# Fitting a helical minibinder to a rubrerythrin domain

A surface that mixes oily and acidic side chains poses two problems: a binder must bury the hydrocarbon without crowding it, and give polar partners to any charges that it shields from water. The site on this Thermotoga rubrerythrin diiron-binding domain-containing protein was such a surface, built from helices and loops. All structures and outcomes here came from prediction, and no affinity was measured.

Target sequence: MSMFSAKELLNIAVRVEKEGEEFYRKIAERFTQPDIKEFFSYMSRQEAEHARTFEKIGEEVGAKEETYLDMEDTEEYLKSFVEGKFFPSPEVMERYLKEKSVEEAIDFSISVEKETIIFYYEILELLKNEKARSLVKGIIEQEKQHVVKLLRIKGMIT

Starting binder: MPIRFPIEFVRALRAARRIIEDGDASDSPERRRRARREANQLVKSTLKQIYREYRALRRAIAS

This is the structural model for those sequences.
């Protein structure tokens, strides 16, 4: 009997953050201006730290926090989902970034950050452990600040 | 970027939890069992739909 737990849900969040880390790293490689390059390198490092935070939350809450459903015959779908088969490959992402202007890459970044904020609010509504909830709230606030910082960089470039 | 698939999945989990909670508020064991079946079916059908959409998207990208 397979059961879906809070740990598996948090592993999806880890994957989202790892994709964000790679995305910002690729953007940083495109810039030649040192301060803008460092800004996106910093954003990449923050996404990496968020991934580690979600990993730690998943370890702390374990399987016992949530037993959502008996999903015995859906394990294959869940495994595909968690393994990130719904995210573009690094090669597809690199081609996408080569074809985009800096402003277009920033606009895309803002869109992804907003969707990430929505996703983490949905996770927050499922978590009951107060320490886990506090850590997720902290990450949400940092993601909101990412949107603010991206809007500022966009204003500086235009 | 298909971050919408994680959002749809978590929303299905939240809806399923509400169904279970409503059933658990009942003193009827049959209503509690029915709620769990309905919740499981909702999540299963959502995952199947997400998987179909993902496969269609992957084929479109590969073309």
């Amino acid at each position: 009997m397979s059961m879906f737990s809070a740990k598996e849900l948090l592993n999806i969040a880890v994957r989202v953050e790892k994709e964000g880390e790679e995305f910002y790293r690729k953007i940083a490689e495109r810039f030649t201006q040192p301060d803008i390059k460092e800004f996106f390198s910093y954003m990449s490092r923050q996404e990496a730290e968020h991934a580690r935070t979600f990993e730690k939350i998943g370890e702390e809450v374990g399987a016992k926090e949530e037993t959502y459903l008996d999903m015995e015959d859906t394990e294959e779908y869940l495994k595909s989902f968690v393994e990130g088969k719904f995210f573009p490959s690094p090669e597809v992402m690199e081609r996408y970034l080569k074809e985009k202007s800096v402003e277009e890459a920033i606009d895309f970044s803002i869109s992804v950050e907003k969707e990430t904020i929505i996703f983490y609010y949905e996770i927050l509504e499922l978590l009951k452990n107060e320490k886990a909830r506090s850590l997720v709230k902290g990450i949400i606030e940092q993601e909101k600040q990412h949107v603010v910082k991206l809007l500022r960089i966009k204003g500086m470039i235009t | 970027m298909p971050i919408r698939f994680p959002i749809e999945f978590v929303r299905a989990l939240r809806a399923a939890r509400r169904i279970i909670e409503d059933g658990d508020a009942s003193d009827s064991p049959e209503r509690r069992r029915r709620a769990r079946r309905e919740a499981n079916q909702l999540v299963k059908s959502t995952l199947k739909q997400i998987y179909r959409e993902y496969r269609a998207l992957r084929r479109a990208i590969a073309s």

The binder had two helices. Helix 1 lay against the target's F81, F119, E122 and L126, while helix 2 ran past target L69, T74 and Y77. Each mutant was compared with the parent sequence, meaning the best design up to that point. All edits were in the binder.

## P6L

The P6L mutant scored far above the starting design. Proline, early in helix 1, had touched target F81 and F119; leucine kept both and reached I12 and F86 as well. The longer side chain probably filled this hydrophobic hollow more completely. The binder's M1 also gained contacts, and the mutant became the parent sequence.

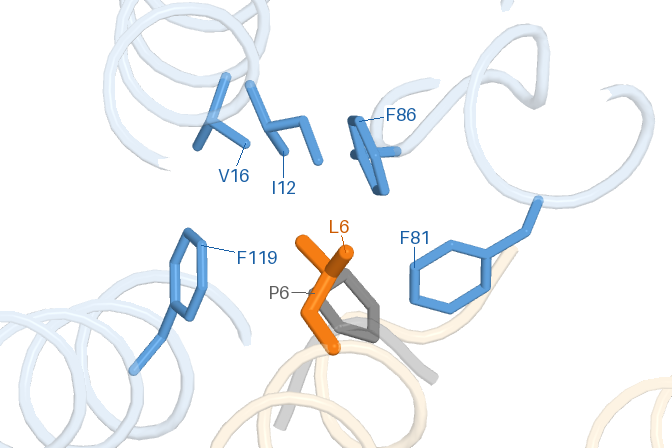
P6L beside target I12, F81, F86 and F119, with the old side chain gray, the new one orange and target residues blue. Each close-up shows one of several predicted models, with close polar atoms joined by dashes; the text follows the consensus of the predictions, so the two can differ.

## M1E

Computed binding went down with M1E. The N-terminal methionine had rested on target S80, F81 and F86, with a backbone hydrogen bond to K85, whereas glutamate only grazed F108. A carboxylate was probably a poor match for these aromatic surroundings, and M1 stayed.

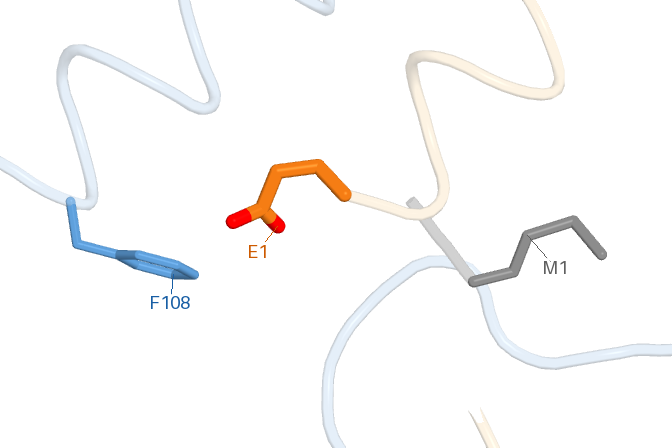
M1E near target F108, with the old binder laid onto the new pose.

## R11Y+L47K

R11Y+L47K ranked far worse, and the complex could no longer be modelled reliably. R11 in helix 1 had formed a salt bridge with target E122, and L47 in helix 2 had leaned on target T74 and L78. Either removing the ion pair or putting a charge in a nonpolar contact could have been responsible.

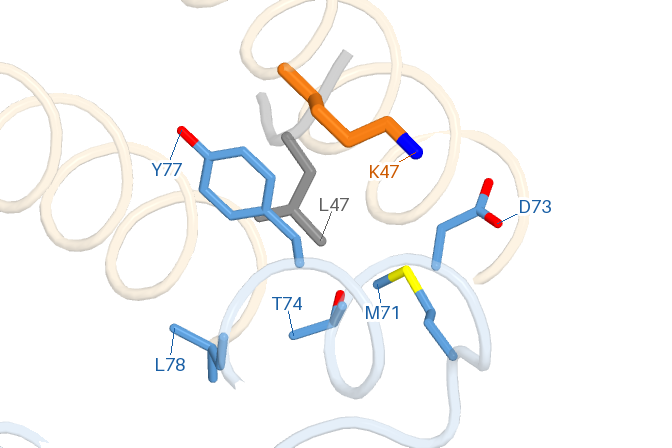
L47K with target T74, Y77 and L78.

## I3K+F9L

The I3K+F9L mutant scored far below the parent sequence and had no dependable predicted placement. In helix 1, I3 had contacted target F86, E115 and F119, and F9 had met target F4, L78 and F81. One hydrophobic contact acquired a charge and the other shrank, but their effects could not be separated.

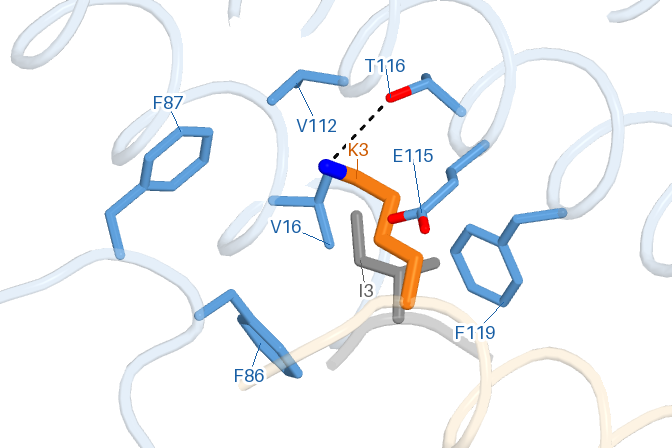
I3K with target F86, E115 and F119.

## I3L+R4N

I3L+R4N was predicted to be harmful. Leucine kept target F86 and E115 but exchanged F119 for V16. Its neighbour in helix 1 only brushed target E115, as arginine or as asparagine. Altered branching or the loss of a positive charge near an acid may have mattered; neither edit was kept.

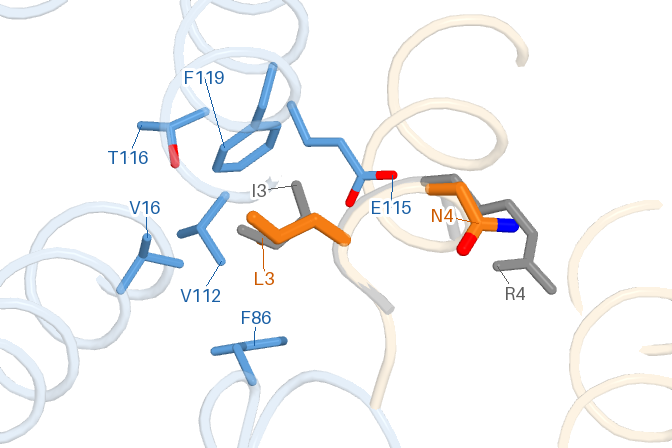
I3L+R4N near target V16, F86, E115 and F119.

## A16G+R58Q

This mutant, A16G+R58Q, ranked better and became the parent sequence. Neither original residue had a lasting target contact. Afterwards G16 in helix 1 lightly touched target Y68, and Q58 in helix 2 remained free. Elsewhere, binder F9 gained target L9 and L69, and the backbone of binder L13 hydrogen-bonded to Y68. Removing a methyl group may have let this target loop approach, although neither edit was tested alone.

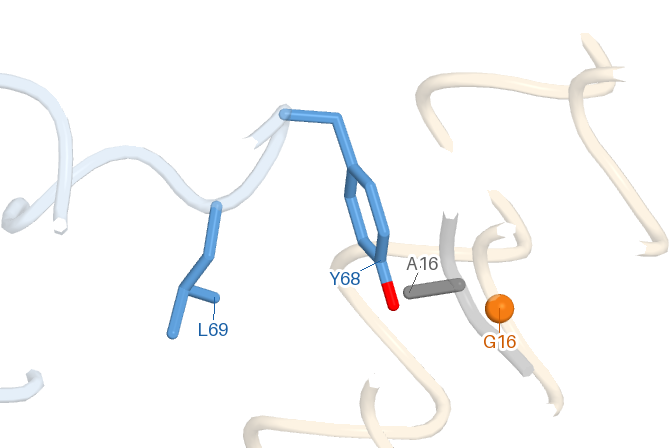
A16G beside target Y68 and L69.

## K44E

Computed binding fell sharply with K44E. From helix 2, lysine had lain against target L69, D70 and T74, forming a salt bridge with D70 and a hydrogen bond to the E72 backbone. Glutamate retained only T74. It could not donate that hydrogen bond and was probably repelled by the acidic loop, so K44 stayed.

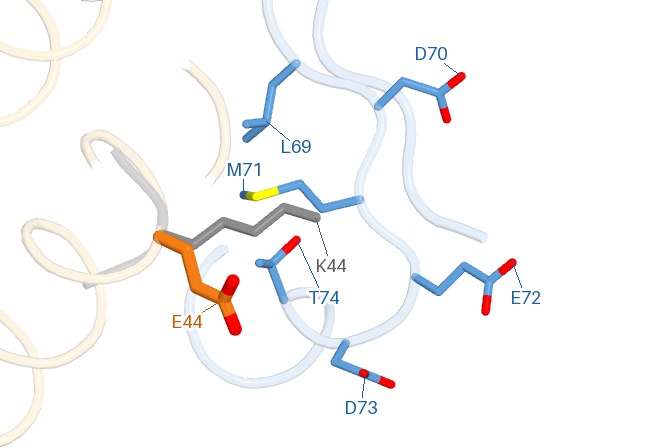
K44E with target L69, D70, E72 and T74.

## R14Y+Y51L

R14Y+Y51L scored well below the parent sequence. Tyrosine at position 14 of helix 1 still touched target E125 and L126, but the salt bridge to E122 was gone. Leucine in helix 2 still met target Y77, though without an aromatic ring. Either loss could have contributed.

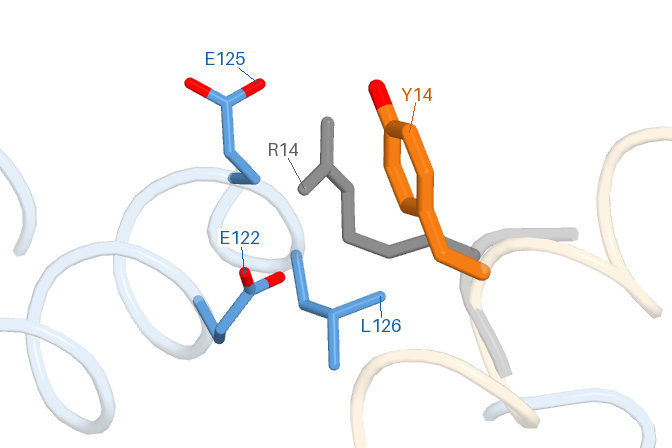
R14Y with target E122, E125 and L126.

## R11N+A12L

Two adjacent helix 1 edits, R11N+A12L, were predicted to be very harmful. Asparagine scarcely reached target E122, which arginine had held in a salt bridge. Leucine lost alanine's faint contact with target Y68 and found no steady replacement. This mutant alone could not show which edit mattered.

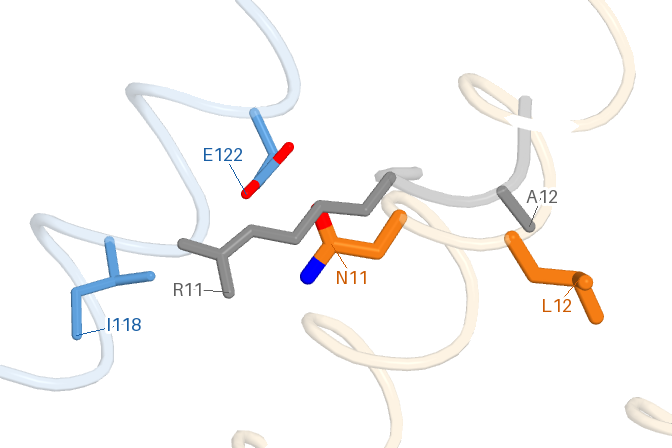
R11N+A12L, with target I118 and E122.

## F5W

The F5W mutant ranked worse. Both rings at this helix 1 position only skimmed target F81, so the larger indole added no packing. Farther away, binder K44 lost its salt bridge to target D70. That suggested a shifted fit, which the local contacts did not explain.

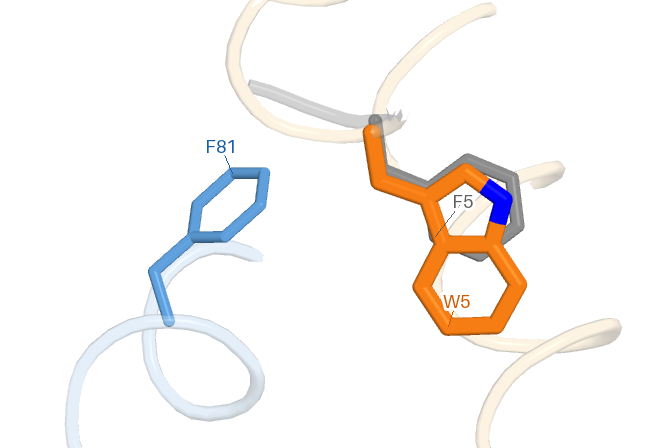
F5W near target F81.

## A12L

On its own, A12L sent computed binding far down. Leucine again made no stable target contact, while binder M1 and I3 both lost target F86. The extra bulk may have disturbed the binder's own packing, though the contacts offered no direct cause. Because this edit sufficed for a large drop, the earlier pair said little about R11.

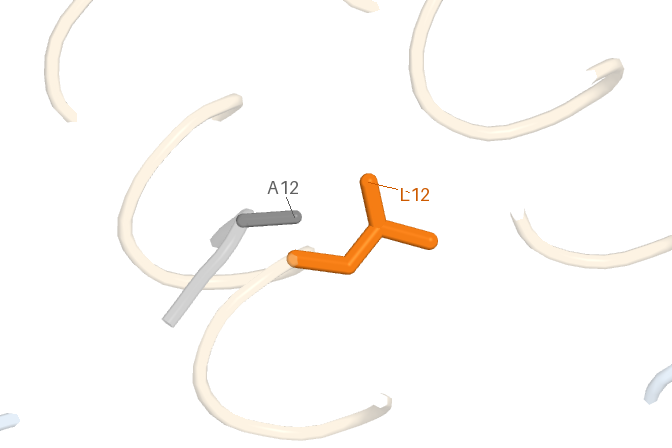
A12L, with no target residue close enough to be drawn.

## R14E

R14E scored below the parent sequence. Glutamate preserved the helix 1 contacts with target E125 and L126 but lost the salt bridge to E122. Placing a third carboxylate beside two target glutamates was probably unfavorable.

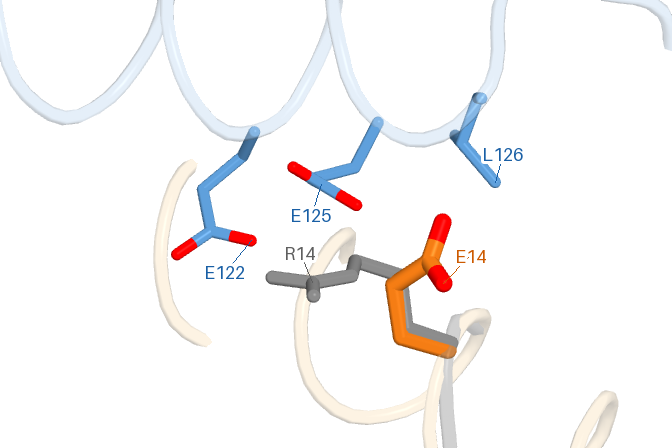
R14E with target E122, E125 and L126.

## F9P

The F9P mutant ranked far worse. Phenylalanine had spanned target F4, L9, L69, L78 and F81, and proline reached only F81. Proline also lacks the amide hydrogen needed within a helix, so it may have distorted helix 1 besides leaving the pocket underfilled.

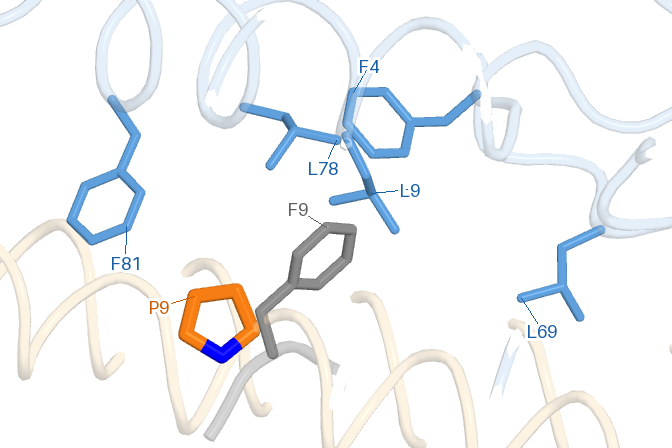
F9P with target F4, L9, L69, L78 and F81.

## I3L+L6A

Computed binding went down for I3L+L6A. Leucine at position 3 added target T116 and F119, while alanine at position 6 gave up target I12 and F86, the same partners that proline had missed. This fitted a need for reach at position 6, but I3L had appeared in another lower-ranked pair and could have shared the cost.

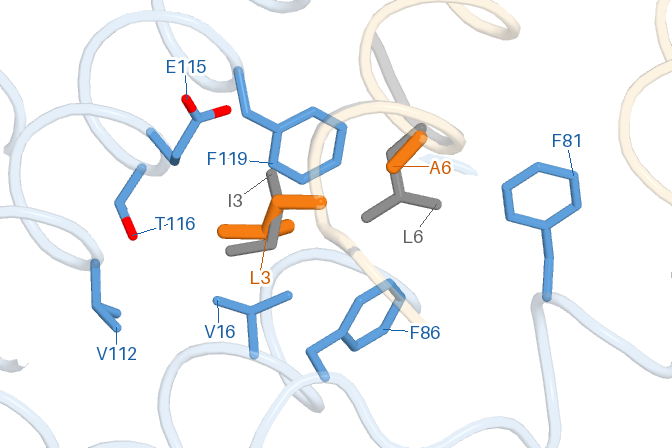
I3L+L6A with target F81, F86, T116 and F119.

## R14H

R14H was predicted to be harmless, ranking about level with the parent sequence, which was retained. Histidine replaced the salt bridge with hydrogen bonds to the side chain and backbone of target E122, and still touched E125 and L126. Hydrogen bonding to E122, which neither tyrosine nor glutamate had achieved, apparently could substitute for the ion pair.

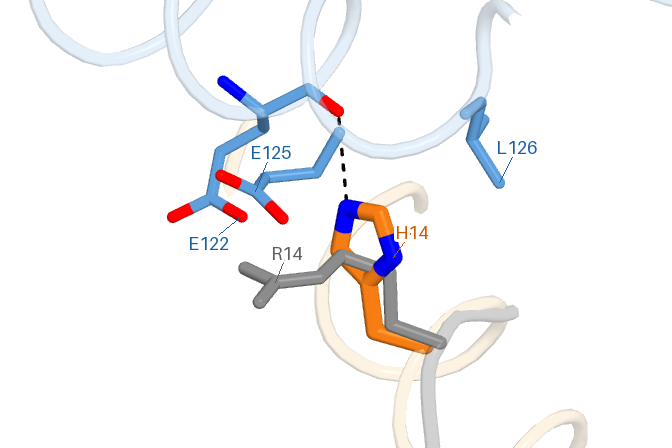
R14H with target E122, E125 and L126.

## L13Q

The L13Q mutant scored far below the parent sequence. This helix 1 leucine had nestled among target F4, L69 and L126, its backbone hydrogen-bonded to Y68. Glutamine made only glancing contact with Y68 and L69. Its amide was probably too polar for the hydrocarbon patch.

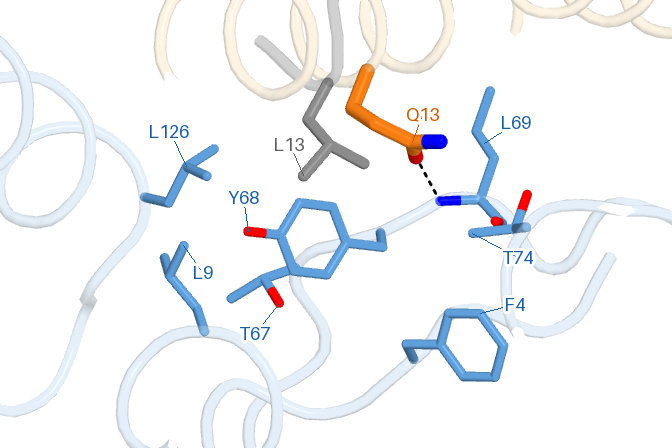
L13Q with target F4, Y68, L69 and L126.

## Y54N

Computed binding went up with Y54N, and the mutant became the parent sequence. Tyrosine in helix 2 had rested on target S80; asparagine instead touched F86 and hydrogen-bonded to its backbone. The short amide seemed better suited to this loop's exposed main chain. Binder M1 meanwhile moved from target F86 to F87, F108 and V112.

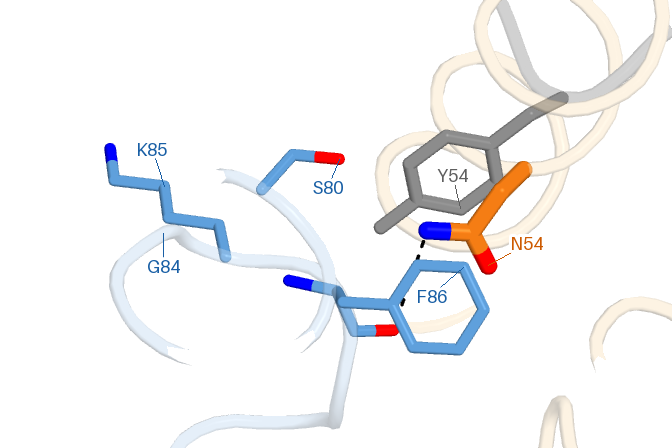
Y54N with target S80, K85 and F86.

## F9Y+A62V

F9Y+A62V was predicted to be strongly harmful. Tyrosine kept target L78 and F81 but traded F4 for L9. At the end of helix 2, valine touched target V92, and alanine's backbone hydrogen bond to R95 disappeared. A hydroxyl in an oily pocket was a plausible liability, but the valine could not be excluded.

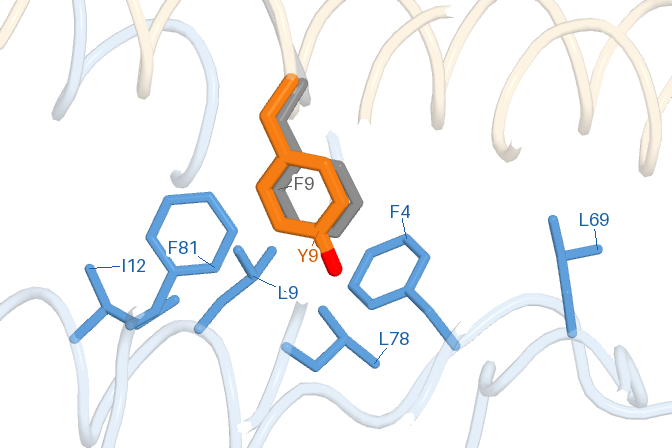
F9Y with target F4, L9, L78 and F81.

## K44R+Y51N

The K44R+Y51N mutant ranked far worse. Although still positive, arginine lost lysine's links to target L69, D70, E72 and T74 and lay against Y77. Asparagine hardly met target Y77 and S80, which tyrosine had covered. Helix 2 thus lost two sets of contacts, and neither edit could be singled out.

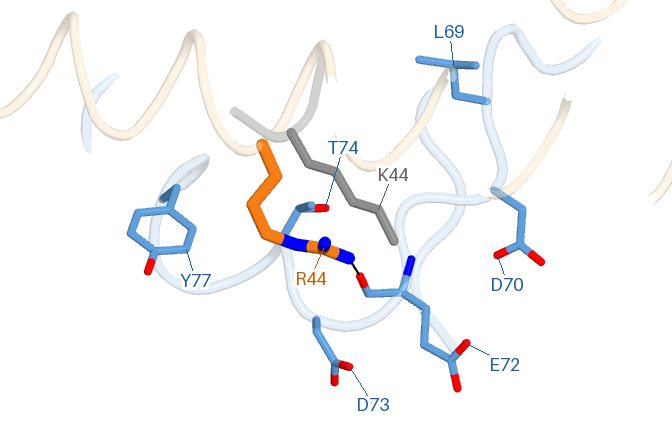
K44R with target D70, E72, T74 and Y77.

## What this target wants from a binder

The best design carried P6L+A16G+Y54N+R58Q and scored far above the start, with a confidently predicted interface.

Final binder: MPIRFLIEFVRALRAGRRIIEDGDASDSPERRRRARREANQLVKSTLKQIYRENRALQRAIAS

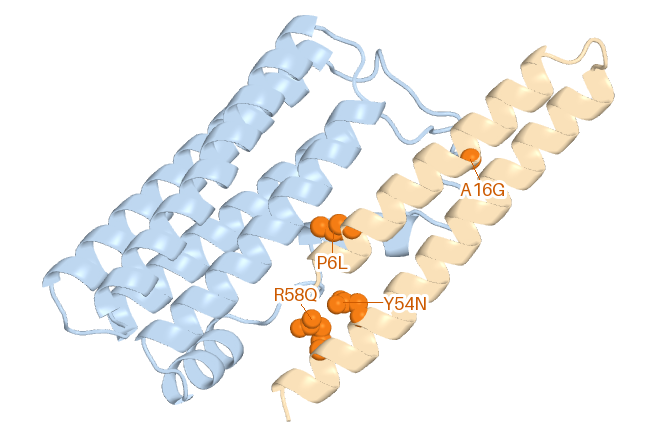
The final complex, with the target pale blue, the binder pale orange and side chains that differ from the start as orange spheres.

The predictions favored a hydrophobic face on helix 1: binder L6 reaching target I12, F81, F86 and F119, binder F9 against target F4, L78 and F81, and binder L13 among target F4, L69 and L126. The binder's M1, I3, I7 and V10 extended that face, and its L47 and Y51 covered target Y77 from helix 2.

Around the edge, the predictions favored specific polar partners: lysine at binder position 44 for target D70 and the E72 backbone, arginine or histidine at 14 for target E122, and asparagine at 54 for the target's F86 backbone. In the final model Q58 bonded to that backbone too, and R11 paired with E122, though neither contribution was isolated.

They disfavored glutamate at binder positions 1, 14 and 44, glutamine at 13, proline at 9, and added bulk at 5 or 12. Larger side chains were favored only where they reached more of the target.